Scientist: The surface this binder covers is an exposed strand of XisI, a protein from Bacteroidota, along with neighbouring loops and helices.

The target sequence is MDSKVNTYRTLITELLTQYANAPAIFIGDDQVEEQLIIDAERDHYQILTIGWENGKRVYYPVFHLDIKNGKIWVQEDATDFDIVGELERRGVSKDDIVLAFHAPYKRPYTGYAVA

The starting minibinder, 67 residues long, is QSSKEKLFEQFKNSPEYEKVKKEIEEAISNKSPDKIKLLEKGGLSTIYFYKRDGNKLVLDKEITFPQ

Predicted starting complex, target first:
Amino acid sequence: MDSKVNTYRTLITELLTQYANAPAIFIGDDQVEEQLIIDAERDHYQILTIGWENGKRVYYPVFHLDIKNGKIWVQEDATDFDIVGELERRGVSKDDIVLAFHAPYKRPYTGYAVA
Amino acid sequence: QSSKEKLFEQFKNSPEYEKVKKEIEEAISNKSPDKIKLLEKGGLSTIYFYKRDGNKLVLDKEITFPQ
Repeated sequence: MDSKVNTYRTLITELLTQYANAPAIFIGDDQVEEQLIIDAERDHYQILTIGWENGKRVYYPVFHLDIKNGKIWVQEDATDFDIVGELERRGVSKDDIVLAFHAPYKRPYTGYAVA
Repeated sequence: QSSKEKLFEQFKNSPEYEKVKKEIEEAISNKSPDKIKLLEKGGLSTIYFYKRDGNKLVLDKEITFPQ
């Protein structure tokens, strides 16, 4: 029980850290950054892109994952990294993944957990 | 060390080096807005090019090559 959730905490942290540490260039005046946000006490895990580019606001979650009731809730995935596929490759069952960016009535058709 | 130099260093021995370097330099020269990200997965490298759409950066194109 606790070891499963601790395994998920470690896995999410490793995957998001891998993404955040991967080389990136923000073209323009370098006023945009990626912020890795890890709250393992409350099980909220994010990467944000935040800043200003050519006088315009850039601000959005790249990833937002939670652990809730022993399952990984994918609240946002704004990349082609395929973090859901990476979780499965690392041994996370589809029954432990909730695609939370889908409205609840759509989740039964995804093949993943509804909650 | 600049983010560009770090990125080039990651793939300079790749057979795709000259092509990818040229594309990155063109993007920088054009001030094309954007984010360039190198991800390595399963023995492959992918360079992702993003463009701004509103307050987000969205994928525009990608180049995948072996390590």

Colleague: Its first strand pairs with the target's backbone from Pro23 to Ile27, its first helix lies over the target's Pro23 and Ile25, and its third strand reaches the target's Tyr60 and Asp80. All the structures and outcomes here are computed, not measured.

Scientist: True or false: isoleucine in place of the binder's Leu59 would boost affinity.

Colleague: True, predicted affinity goes up, and this becomes the running best. Leucine in this third-strand position packs against the target's Asp80, while isoleucine also reaches Thr79. Its branched side chain suits a strand and may fit this loop better, though contacts from the binder's first helix change too.

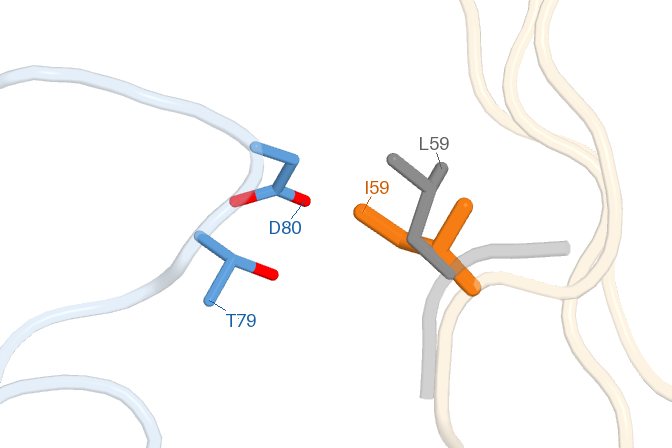
Isoleucine in place of Leu59 beside the target's Thr79 and Asp80, with the old side chain gray, the new one orange and target residues blue. Here and below, any dashes link polar atoms that lie close in one sampled model; the text goes by what most predictions agree on, which may be fewer bonds.

Scientist: Say whether arginine in place of the binder's Lys41 raises binding.

Colleague: It doesn't; it lowers predicted binding. This first-strand lysine has no steady contact in the running best, whereas arginine touches the target's Phe81 and forms a salt bridge with Glu86. But the pose shifts, and the binder's Leu39 and Tyr48 leave the target's Asp80. Those changes alone don't explain the drop.

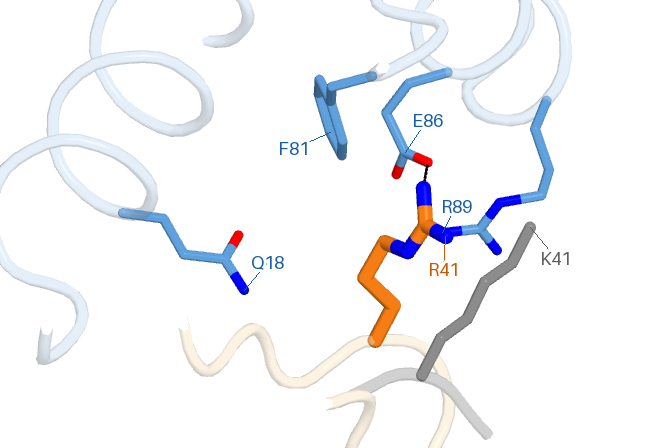
Arginine in place of Lys41 near the target's Phe81, Glu86 and Arg89, with the old binder overlaid on the new pose.

Scientist: Claim: the mutant with tyrosine in place of Lys4 and lysine in place of Tyr50 beats the running best. Agree or disagree?

Colleague: Disagree; it is predicted to bind far worse, and has no reliable placement. The binder's Lys4, in the first helix, had a salt bridge with the target's Glu34, and its second-strand Tyr50 hydrogen-bonded to the target's Asp80. Either loss could matter.

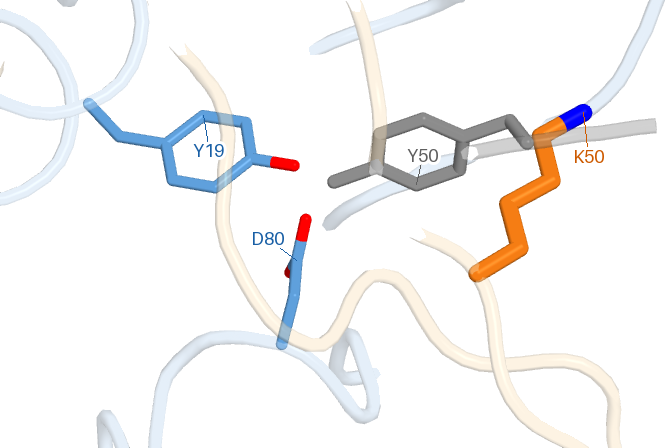
Lysine in place of Tyr50 near the target's Tyr19 and Asp80, overlaid on the earlier pose.

Scientist: Tag the mutant with aspartate in place of the binder's Leu38 as better, worse or a tie.

Colleague: Far worse, by prediction, with no dependable docking. Leu38 sits in the first strand, bonding to the backbone of the target's Pro23 and packing against its ring. Aspartate probably puts a charge where a greasy surface is needed, and it is also a poor strand former.

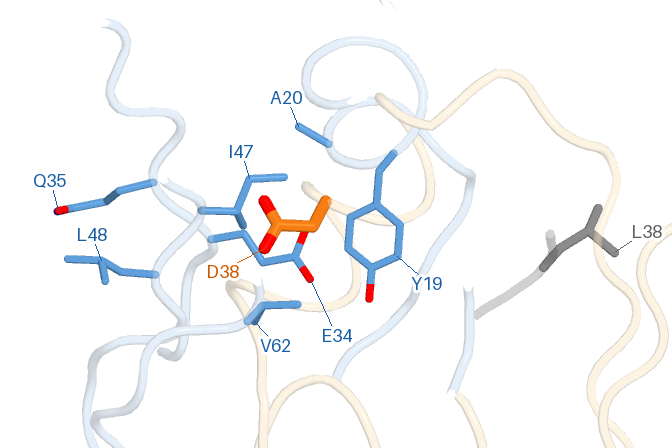
Aspartate in place of Leu38, overlaid on the earlier pose, with the target's Tyr19, Ala20 and Glu34 among the residues drawn.

Scientist: Tell me whether the binder gains or loses affinity with arginine in place of Lys56 and tyrosine in place of Leu57.

Colleague: It gains predicted affinity, and both third-strand edits carry forward. Both old residues packed against the target's Tyr60. Arginine keeps that contact and adds a salt bridge to the target's Glu76. Tyrosine spreads across the target's Phe26, Thr49, Val58 and Tyr60 and hydrogen-bonds to Glu53. A ring with a polar tip plausibly suits that mixed surface, but the credit can't be divided.

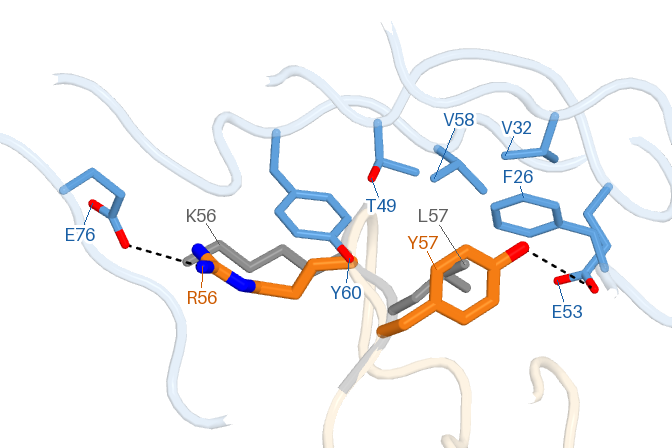
Arginine in place of Lys56 and tyrosine in place of Leu57, with the target's Phe26, Glu53, Tyr60 and Glu76.

Scientist: Evaluate the effect of tyrosine in place of Leu7 together with methionine in place of Lys31.

Colleague: Predicted affinity decreases sharply, and the binder's position becomes uncertain. Its helical Leu7 rested on the target's Pro23 and Ile25, and its loop residue Lys31 on the target's Ile27. Tyrosine may be too bulky beneath the helix, though the methionine could also be responsible.

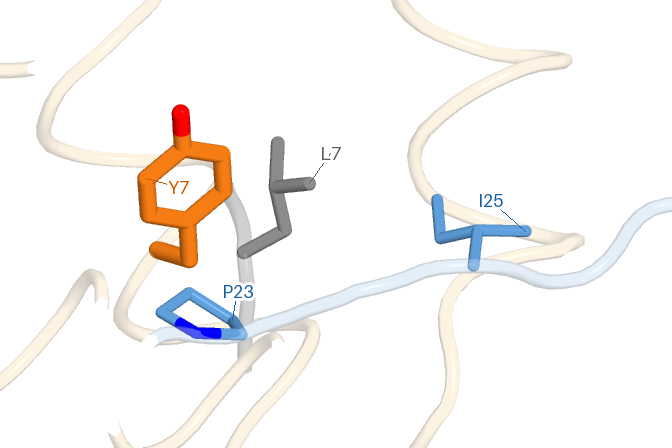
Tyrosine in place of Leu7 by the target's Pro23 and Ile25, overlaid on the earlier pose.

Scientist: True or false: methionine in place of Asp34 and aspartate in place of Asn55 would boost the binder's affinity.

Colleague: False; predicted affinity goes down. Methionine keeps the first strand's backbone bond to the target's Ile27, packs against it, and removes a like charge near the target's Glu53. However, the binder's loop residue Asn55 hydrogen-bonded to the backbone of the target's Tyr59, while aspartate only grazes Tyr60. That loss may outweigh the new packing.

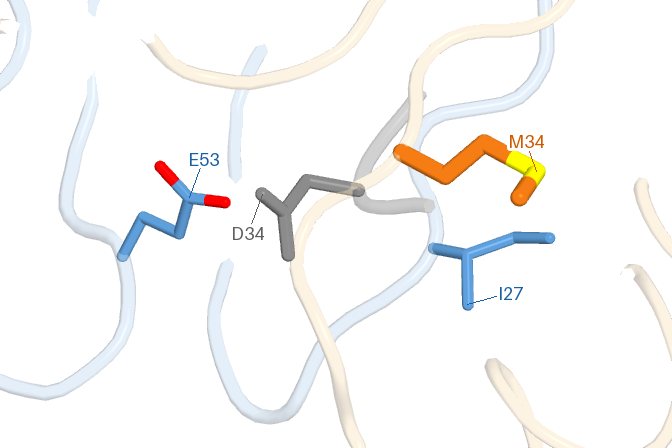
Methionine in place of Asp34 beside the target's Ile27 and Glu53.

Scientist: Say whether valine in place of Lys31 plus asparagine in place of Tyr57 raises binding.

Colleague: It doesn't; computed binding falls steeply, with no trustworthy pose. Asparagine is probably too small and polar to cover the target's Phe26, Val58 and Tyr60 as the tyrosine did. Valine also replaces a lysine lying on the target's Ile27, so the cause is unsettled.

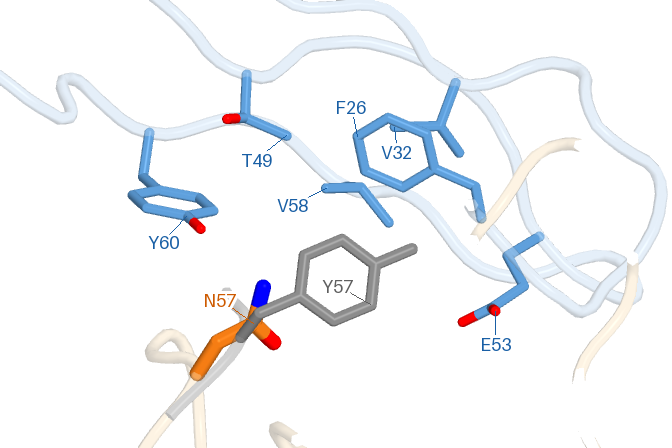
Asparagine in place of Tyr57 near the target's Phe26, Glu53, Val58 and Tyr60, overlaid on the earlier pose.

Scientist: Claim: glutamate in place of the binder's Lys37 improves on the running best. Agree or disagree?

Colleague: Disagree; it is expected to bind far worse, and can't be placed with confidence. This first-strand lysine hydrogen-bonds to the backbone of the target's Tyr19 and Ala22 and forms a salt bridge with its Glu34. Glutamate cannot donate those bonds and would likely repel that acid.

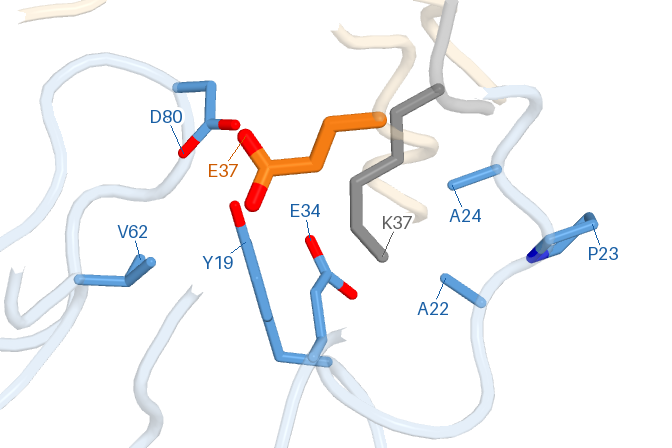
Glutamate in place of Lys37 near the target's Tyr19, Ala22 and Glu34, overlaid on the earlier pose.

Scientist: Tag the mutant with threonine in place of Ser32 and arginine in place of Lys41: better, worse or tie?

Colleague: Better, in the prediction, and it becomes the running best. Neither serine nor threonine in that binder loop steadily touches the target. Arginine keeps the salt bridge that lysine now makes to the target's Glu86 and packs against Arg89 despite their like charges. The binder's Lys35 also gains a hydrogen bond to the target's Tyr19. Arginine alone lost earlier, so its value seems to depend on the surrounding sequence.

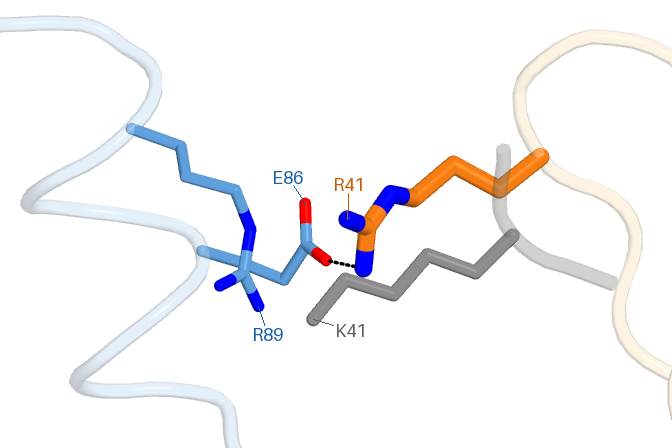
Arginine in place of Lys41 with the target's Glu86 and Arg89.

Scientist: Tell me whether affinity is gained or lost with proline in place of Lys4, methionine in place of Asp34 and phenylalanine in place of Leu39.

Colleague: Much predicted affinity is lost. Phenylalanine in the first strand touches the target's Tyr19, Ala22 and Phe81, as leucine did, and methionine adds packing on its Ile27. Proline moves position 4 from the target's Ile25 to Pro23, and the binder's Leu7 loses both. Proline may disturb the helix, but no edit is isolated.

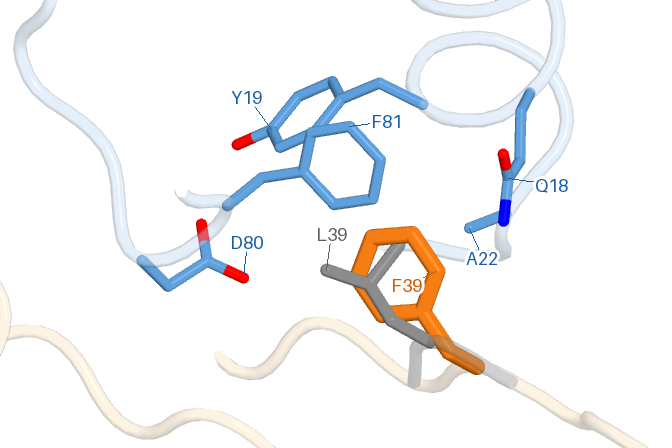
Phenylalanine in place of Leu39 among the target's Tyr19, Ala22 and Phe81.

Scientist: Evaluate the effect of methionine in place of the binder's Lys35.

Colleague: Modelled affinity decreases greatly, and no convincing complex emerges. This first-strand lysine packs on the target's Phe26, hydrogen-bonds to its Tyr19 and forms a salt bridge with its Glu34. Methionine offers similar length without the charged tip, suggesting that the tip is what matters.

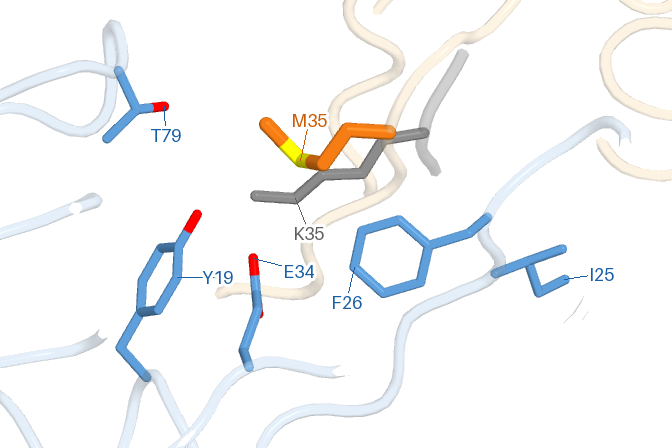
Methionine in place of Lys35 near the target's Tyr19, Phe26 and Glu34, overlaid on the earlier pose.

Scientist: True or false: glutamate in place of Lys6 and leucine in place of Asp34 would boost affinity.

Colleague: False; predicted affinity goes far down. The helical lysine only brushed the target's Pro23, and glutamate makes no lasting contact. Leucine keeps the backbone bond to the target's Ile27 and packs against it, but the pose moves, and the binder's Lys4 and Leu7 leave the target's Ile25. Extra local packing may come at the expense of the wider fit.

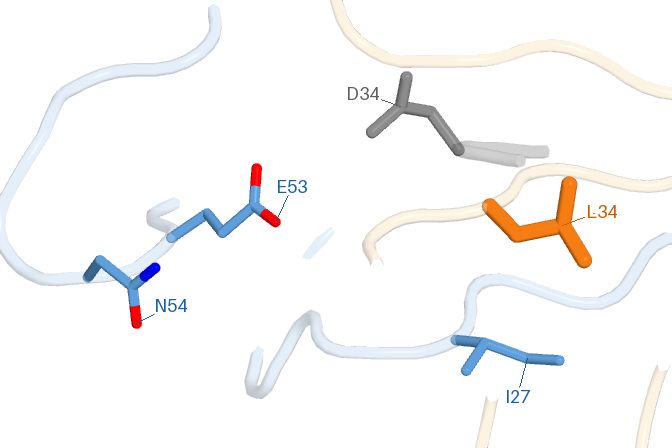
Leucine in place of Asp34 near the target's Ile27, Glu53 and Asn54.

Scientist: Say whether lysine in place of Ser3 with leucine in place of Tyr57 raises binding.

Colleague: It doesn't; it lowers predicted binding a great deal. At the start of the helix, lysine merely skims the target around Ala24 and Ile25, as serine did. The binder's Tyr57 now bonds to the backbone of the target's Ala78, and leucine keeps that while adding contacts with Thr79 and Asp80. These contacts don't account for the loss.

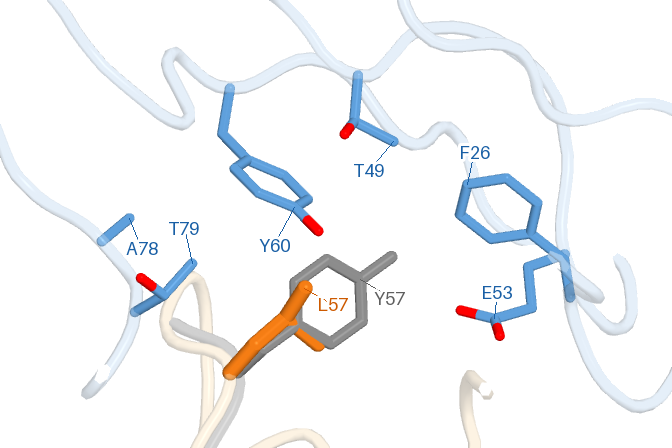
Leucine in place of Tyr57 with the target's Tyr60, Ala78 and Thr79.

Scientist: Claim: leucine in place of Ile36 and phenylalanine in place of Arg52 make a better binder. Agree or disagree?

Colleague: Disagree; it is predicted to bind far worse, with its placement in doubt. The binder's Ile36 paired with the backbone of the target's Ile25 and packed on Ile27, and its second-strand Arg52 had a salt bridge with the target's Glu53. Leucine favors strands less and phenylalanine cannot pair with a charge, so either might be costly.

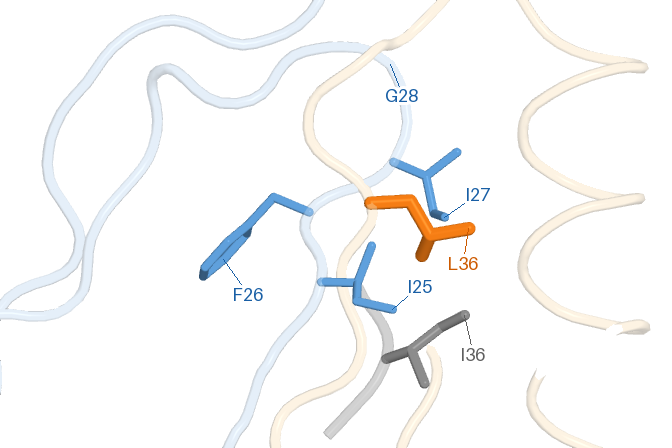
Leucine in place of Ile36 beside the target's Ile25, Phe26 and Ile27, overlaid on the earlier pose.

Scientist: Tag the mutant with alanine in place of Lys4, phenylalanine in place of Leu39 and leucine in place of Ile59: better, worse or tie?

Colleague: Better, as computed, and all three carry forward. Alanine makes lighter contact with the target's Ile25 than lysine did. Phenylalanine keeps the target's Tyr19 and Phe81 and trades Ala22 for Gln18, while leucine preserves isoleucine's contacts with the target's Asp80. The binder's Tyr50 also settles against that Asp80. A ring may suit the aromatic patch, but phenylalanine appeared in a losing mutant too and cannot claim the gain alone.

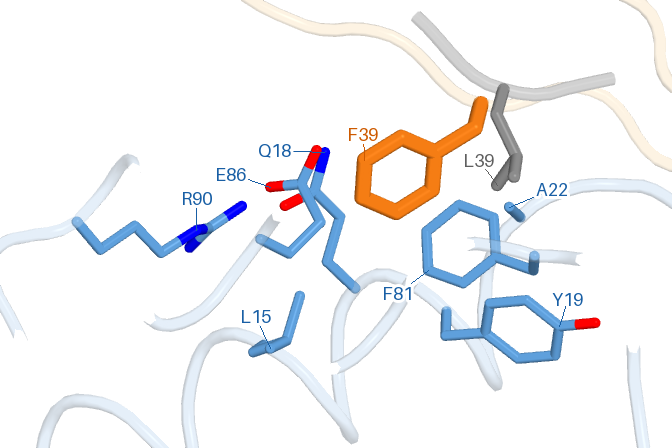
Phenylalanine in place of Leu39 among the target's Gln18, Tyr19 and Phe81.

Scientist: Which design is best overall?

Colleague: That last mutant, predicted to bind far better than the start, with a confidently modelled interface. It carries Ala4, Thr32, Phe39, Arg41, Arg56 and Tyr57, with position 59 back to leucine.

Its sequence is QSSAEKLFEQFKNSPEYEKVKKEIEEAISNKTPDKIKLFERGGLSTIYFYKRDGNRYVLDKEITFPQ

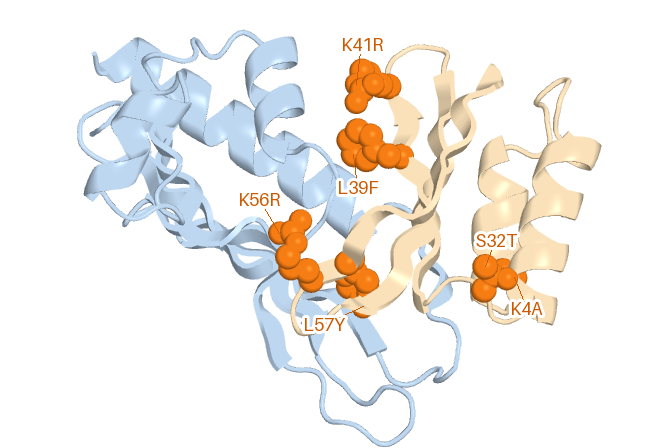
The final complex, with the target pale blue, the binder pale orange and side chains that differ from the start as orange spheres.

Scientist: So what does this target want from a binder?

Colleague: The predictions favor a strand paired with the target's Pro23 to Ile27. The clearest needs, from single edits, are lysines at binder positions 35 and 37, facing the target's Tyr19 and Glu34, and a hydrophobic residue at 38 against its Pro23.

Less certainly, they favor the binder's Leu7 and Ile36 on the target's Ile25 and Ile27 respectively, a large hydrophobic residue at 39 by its Tyr19 and Phe81, and positive charges at 41 and 52 for its Glu86 and Glu53. In the final model, the binder's Arg56, Tyr57 and Leu59 hold the target's Asp77 to Asp80, largely through backbone bonds.

The predictions argue against removing the charge at binder position 35 or putting an acid at 37 or 38. Hydrophobic replacements for the binder's Asp34 and smaller ones for its Tyr57 also fare poorly, though always alongside other edits.